# Side-chain replacements in a minibinder against a DUF433 protein

The starting design was an 87-residue minibinder that laid two helices across a DUF433 domain-containing protein from Acidobacteriota.

Target sequence: MQVRGKNSVRGDSMVNMETIDWSECPLVEVKPGVQSGSPVLRGTRMPVNAIVDNFDYGLSAAEIAEQFEIAPEQVKAILTYAKSHRLAHPAR

Starting binder sequence: PSFREIIERELEAMLEATRERIQAMLRFLKRAAREEIRRLGLSPEEARALRRRYRKAFQSFAWEEISRFKQARRFLMDLLEEYEARQ

Predicted starting complex, target first:
Amino acid sequence: MQVRGKNSVRGDSMVNMETIDWSECPLVEVKPGVQSGSPVLRGTRMPVNAIVDNFDYGLSAAEIAEQFEIAPEQVKAILTYAKSHRLAHPAR
Amino acid sequence: PSFREIIERELEAMLEATRERIQAMLRFLKRAAREEIRRLGLSPEEARALRRRYRKAFQSFAWEEISRFKQARRFLMDLLEEYEARQ
Repeated sequence: MQVRGKNSVRGDSMVNMETIDWSECPLVEVKPGVQSGSPVLRGTRMPVNAIVDNFDYGLSAAEIAEQFEIAPEQVKAILTYAKSHRLAHPAR
Repeated sequence: PSFREIIERELEAMLEATRERIQAMLRFLKRAAREEIRRLGLSPEEARALRRRYRKAFQSFAWEEISRFKQARRFLMDLLEEYEARQ
């Protein structure tokens, strides 16, 4: 197999930030039958990746809290966790 | 510029355009809701229902915009990978 690869020029964090390991986050749960097993905010049906996506695509934490009707402290906690765990898996 | 650089610049421009469309829509919907509530003298219950409809509309719009960009990114990154595999 041919070696790929010019040295990757890391120009943009979004290329690497789409996969987050939620397994250690106390605010997140995975429940059978809820969002097809996608991680949700504990006690809700809200996909946590929607929170992260809207932040990555320009909304402030306050705007997300308002628009998705989530406690502001929970939004901030999710985003803080995501920031520290974005590099666990390369983006696809 | 290299092909990688061309792709990355295009993706950055598309990302910023996406962010701008999402923010502009949010500002518009919030303004539209405020104006409608004020103009029609909506009750607190009616105002709450209107704002909820606008929030749901915004959520759908943002989802579509983000999905469209992710599809374009996947396409361009696949193209780049194919090009680099041929080098």

Binder residues L15, T18, R19, I66 and F69 gathered around target Y57, while binder L26, R55 and F58 rested against target Q67. Salt bridges joined binder K30, R55, K70 and R73 to target E66, E69, D53 and E18, respectively.

All structures and outcomes here were computed predictions, not measurements. Each round compared a replacement with the parent, the best design up to that point.

## Round 1: A62G

A62G, in helix 2, ranked about the same as the parent and was not kept. The alanine had only grazed target N54, and glycine made no stable contact, so the methyl group appeared to contribute little.

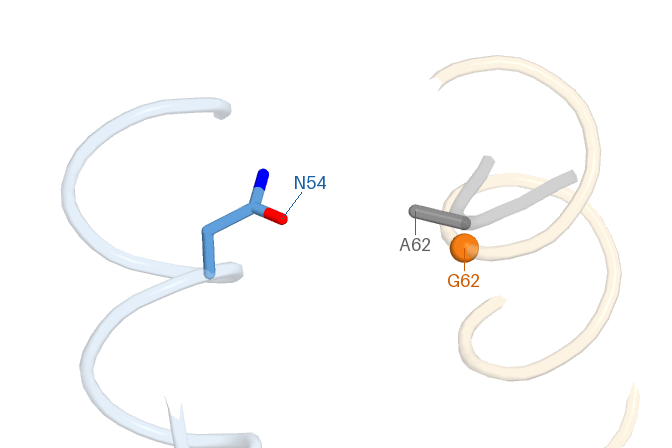
A62G is shown near target N54, with the old side chain gray, the new one orange and target residues blue. Each close-up shows one of several predicted models, with close polar atoms joined by dashes; the discussion ignores those that don't recur across predictions.

## Round 2: A62S

With A62S, the design ranked far worse. Alanine had sat at the edge of contact with target N54, but the serine variant could not be placed reliably on the target. A hydroxyl may be costly here if it lacks a hydrogen-bond partner, although no dependable contacts were available to support that idea.

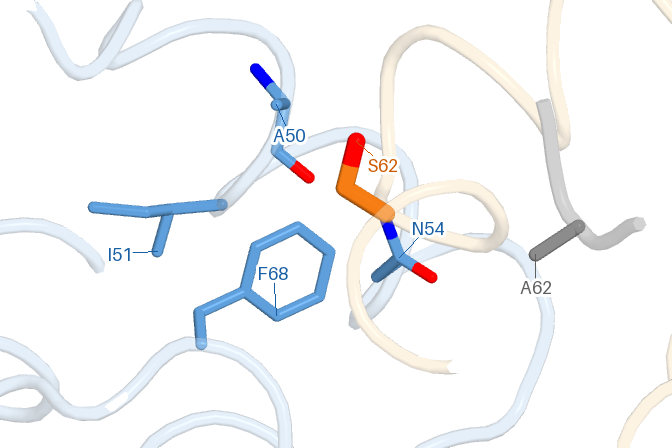
The A62S variant is laid onto the parent's pose, beside target A50, I51, N54 and F68.

## Round 3: L26K

L26K, in helix 1, was predicted to weaken binding greatly. Leucine had packed against target E63 and Q67, whereas lysine reached only E63. Binder Q23 also lost its hydrogen bond to target E63, and binder K30 its salt bridge to target E66. Despite the nearby acids, this site seemed to favor a branched, nonpolar side chain.

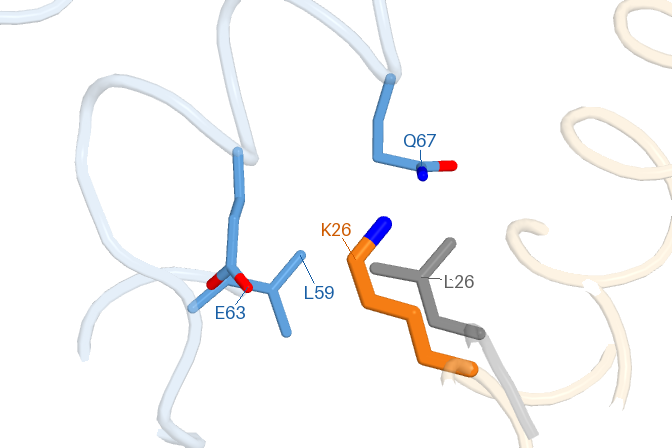
L26K is shown with target L59, E63 and Q67.

## Round 4: K70E

Computed binding went down sharply with K70E, in helix 2. The lysine's salt bridge to target D53 gave way to a hydrogen bond from glutamate to target Y57. That bond probably could not make up for losing an ion pair and bringing negative charge to an acidic surface.

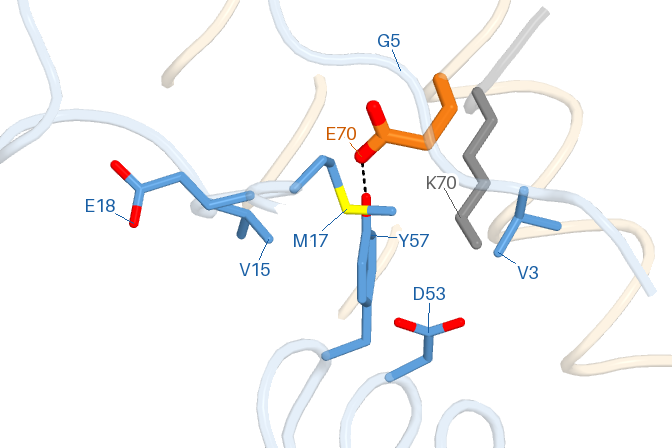
K70E is shown among target residues including E18, D53 and Y57.

## Round 5: F69Y

F69Y, in helix 2, left the ranking essentially unchanged, and the parent was retained. Both rings lay against target Y57, and the added hydroxyl found no partner on the target. Binder Q23 lost its hydrogen bond to target E63 without an evident net cost.

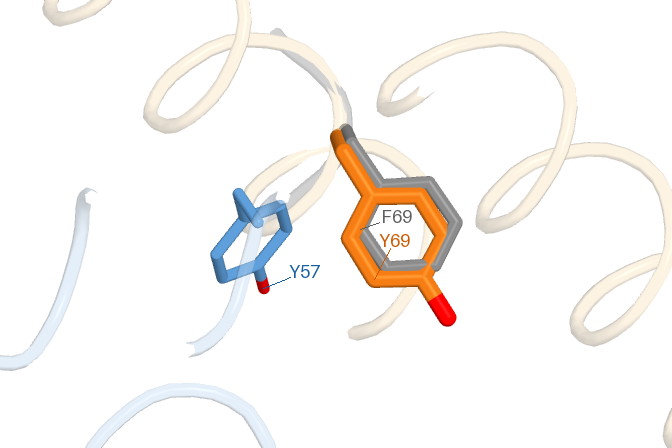
F69Y is shown beside target Y57, with the parent laid onto the new pose.

## Round 6: K30L

The helix 1 replacement K30L ranked worse. Lysine had paired with target E66, while leucine merely brushed target Q67. Binder R55 picked up a salt bridge to E66 as the pose shifted, but this apparently did not compensate.

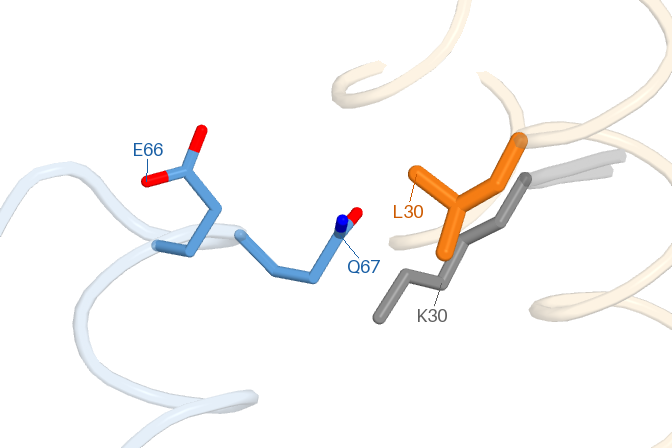
K30L is shown with target E66 and Q67.

## Round 7: Q23R

Q23R, in helix 1, was predicted to strengthen binding, and this variant became the parent. Arginine preserved the hydrogen bond to the backbone of target G58, though not glutamine's bond to target E63. In the adjusted pose, binder R52 formed a salt bridge with target E69, and binder R73 met target M17. The gain may have reflected these contacts or the extra positive charge near an acidic patch.

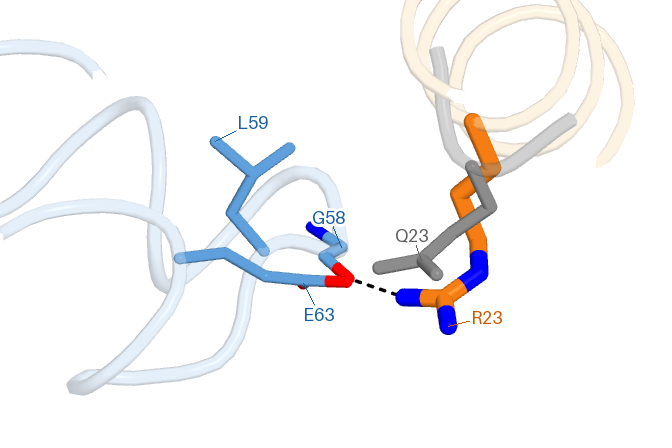
Q23R is shown with target G58, L59 and E63.

## Round 8: E8K

Computed binding held level with E8K, in helix 1, which was not adopted. Glutamate had made no lasting contact with the target. Lysine leaned against target M14, but this peripheral contact seemed to add little.

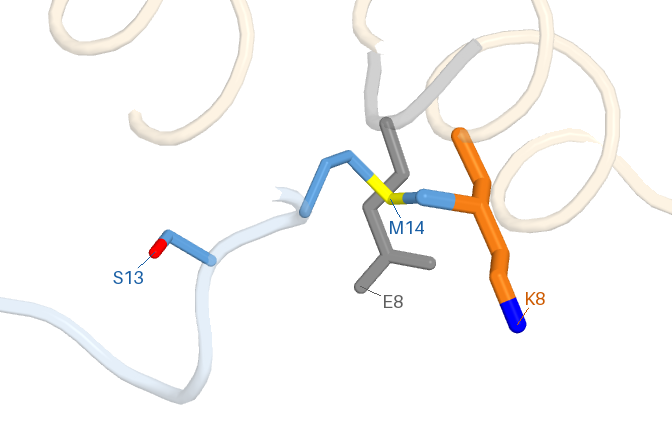
E8K is shown near target S13 and M14.

## Round 9: L26K

On the parent carrying Q23R, L26K ranked far worse. Lysine traded leucine's packing against target E63 and Q67 for contact with target L59 and a hydrogen bond to Q67. The large loss on both parents suggested that a flexible, charged side chain could not substitute for leucine's fit, even with a polar partner.

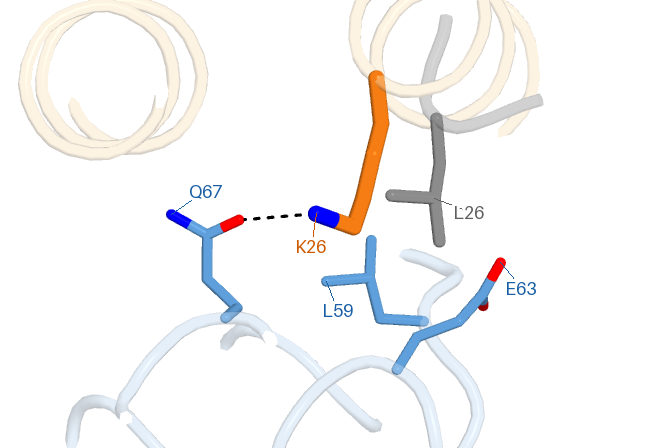
L26K is shown beside target L59, E63 and Q67.

## Round 10: M77Q

M77Q, in helix 2, ranked on a par with the parent and was set aside. Methionine had no consistent partner, whereas glutamine hydrogen-bonded to the backbone of target G11 and touched target D12. Binder R73 also exchanged contact with target M17 for a salt bridge to target E18. The new polar contacts may only have repaid the cost of displacing water.

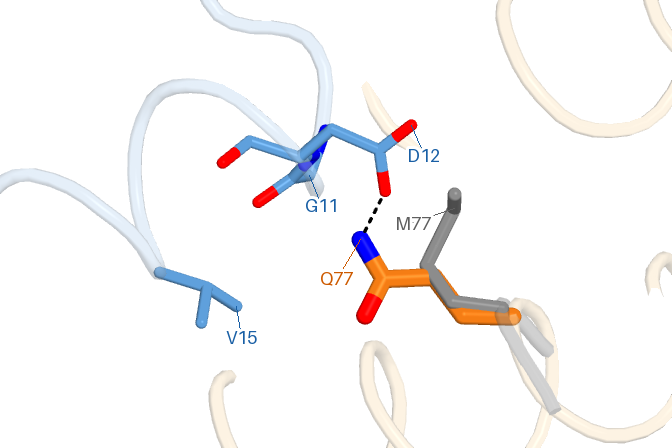
M77Q is shown with target G11, D12 and V15, with the parent laid onto the new pose.

## Round 11: L15W

Computed binding went down with L15W, in helix 1. Leucine had sat against target V15 and Y57; tryptophan kept Y57 but met target V9 in place of V15. Binder R19 lost its hydrogen bond to the backbone of target D56, and binder R52 its salt bridge to target E69. The bulky ring probably nudged the binder away from these partners.

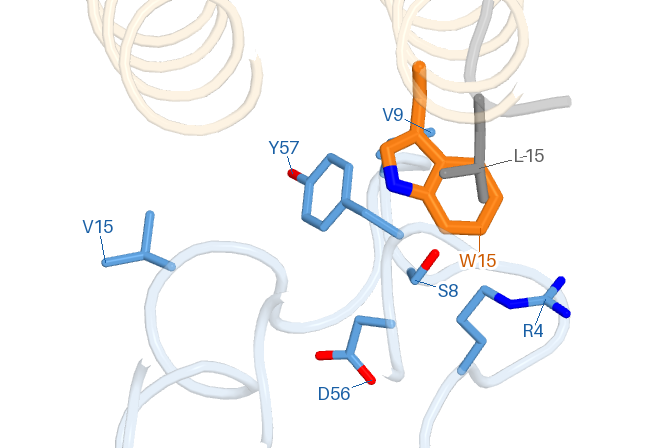
L15W is shown among target residues including V9, V15, D56 and Y57.

## Round 12: R55E

R55E, a charge reversal in helix 2, was predicted to weaken binding. Arginine had lain along target Q67 and E69 and formed a salt bridge with the latter. Glutamate instead put a negative charge close to E69, likely turning attraction into repulsion.

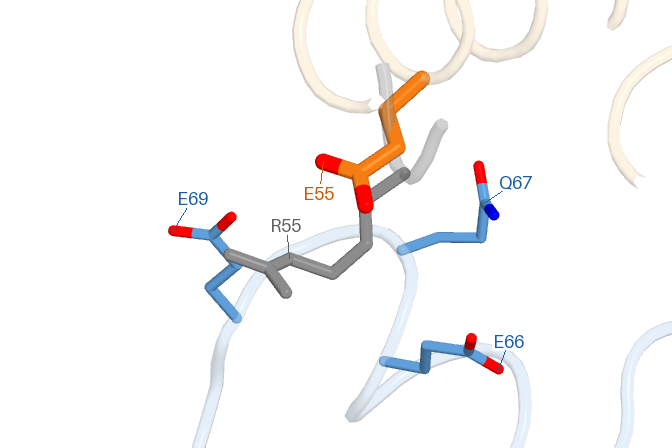
R55E is shown with target E66, Q67 and E69.

## Round 13: R74I

The ranking hardly moved with R74I, in helix 2, so the parent stayed. Arginine had only skimmed target N7, and isoleucine had no persistent contact. This positive charge, which lacked an acidic partner on the target, appeared dispensable.

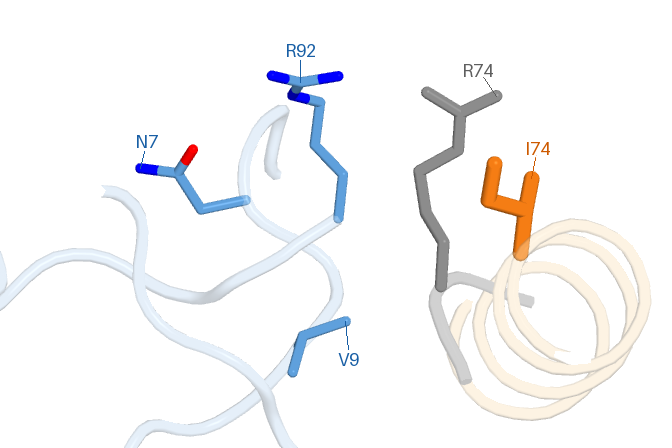
R74I is shown near target N7, V9 and R92.

## Round 14: E81R

E81R, late in helix 2, made no appreciable difference to predicted binding and was not carried forward. Neither side chain engaged the target steadily. Adding positive charge away from the interface was apparently not enough to help.

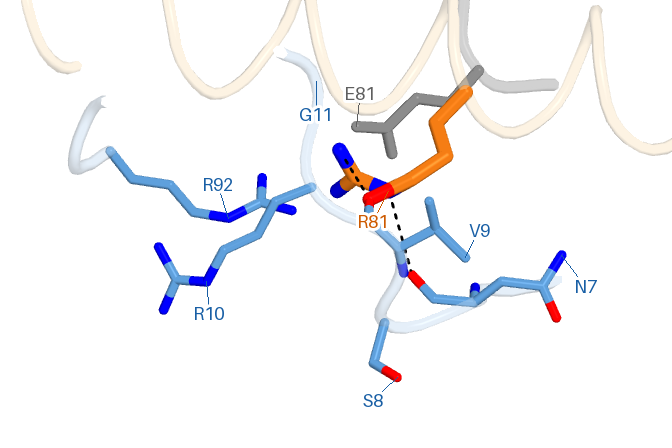
E81R is shown with target N7 through G11 and R92.

## Round 15: F69H

F69H ranked better and joined Q23R in the new parent. Histidine maintained phenylalanine's packing against target Y57 and added a hydrogen bond to it, while binder I66 gained contact with target N54. Tyrosine had made no such bond here on the earlier parent, which suggested that the benefit came from having a polar atom within a smaller ring.

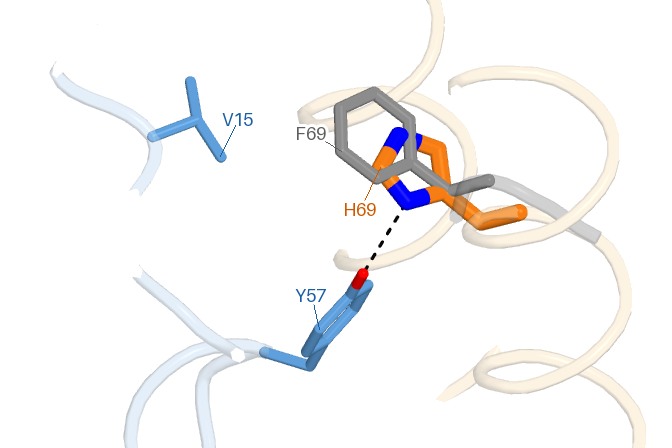
F69H is shown with target V15 and Y57.

## Round 16: R19F

With R19F, in helix 1, computed binding went down steeply. Arginine had hydrogen-bonded to the backbone of target D56 while resting on target Y57. The variant adopted a different pose, with phenylalanine against target M46, P47 and F68. Arginine's combination of reach and hydrogen bonding probably helped hold the original arrangement.

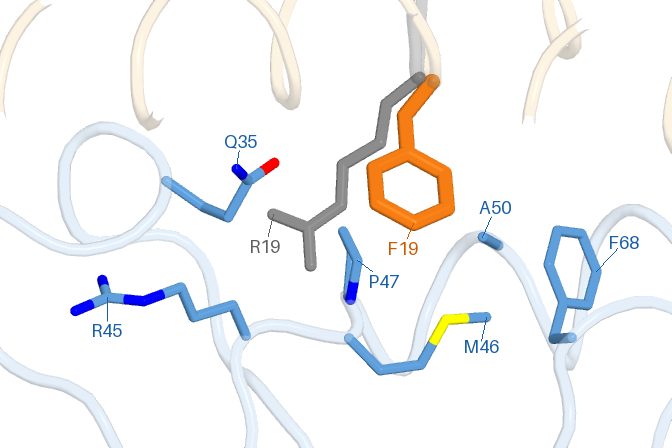
R19F is shown near target M46, P47 and F68, with the parent laid onto the new pose.

## Round 17: L26A

L26A ranked worse than the parent. Leucine's packing against target E63 and Q67 dwindled to a marginal contact with Q67, and binder R23 lost a salt bridge to E63 that it made in this parent. Alanine was presumably too short to cover the site.

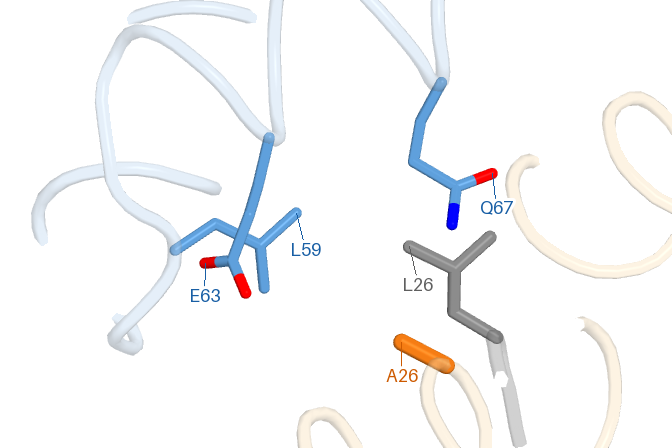
L26A is shown with target L59, E63 and Q67.

## The final design

The best design carried Q23R and F69H. It ranked far better than the starting design, and its interface was predicted with confidence.

Final binder sequence: PSFREIIERELEAMLEATRERIRAMLRFLKRAAREEIRRLGLSPEEARALRRRYRKAFQSFAWEEISRHKQARRFLMDLLEEYEARQ

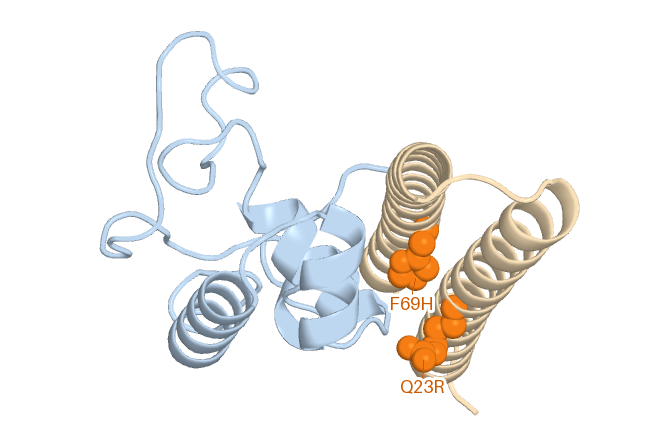
The final complex is shown with the target pale blue, the binder pale orange and the Q23R and F69H side chains as orange spheres.

## What the predictions favored

The predictions favored a binder that enclosed target Y57 with both packing and hydrogen bonds. Binder L15, T18, I22 and I66 supplied packing, R19 lay on the ring while bonding to the target's D56 backbone, and H69 both touched Y57 and bonded to it. Around target Q67, the preferred residue at binder position 26 was leucine, accompanied by binder F58 and Q59, which were never varied.

Positive side chains were favored where they faced the target's acids: binder R23 with target E63, binder K30 with target E66, binder R52 and R55 with target E69, and binder K70 with target D53. Replacements at peripheral binder positions 8, 74, 77 and 81 made little difference, even when they added contacts.

On the binder, the predictions argued against glutamate at 55 or 70, nonpolar substitutes for R19 or K30, lysine or alanine at 26, and the bulk of tryptophan at 15. Position 62 tolerated alanine or glycine, but serine was strongly disfavored, for reasons the contacts did not reveal.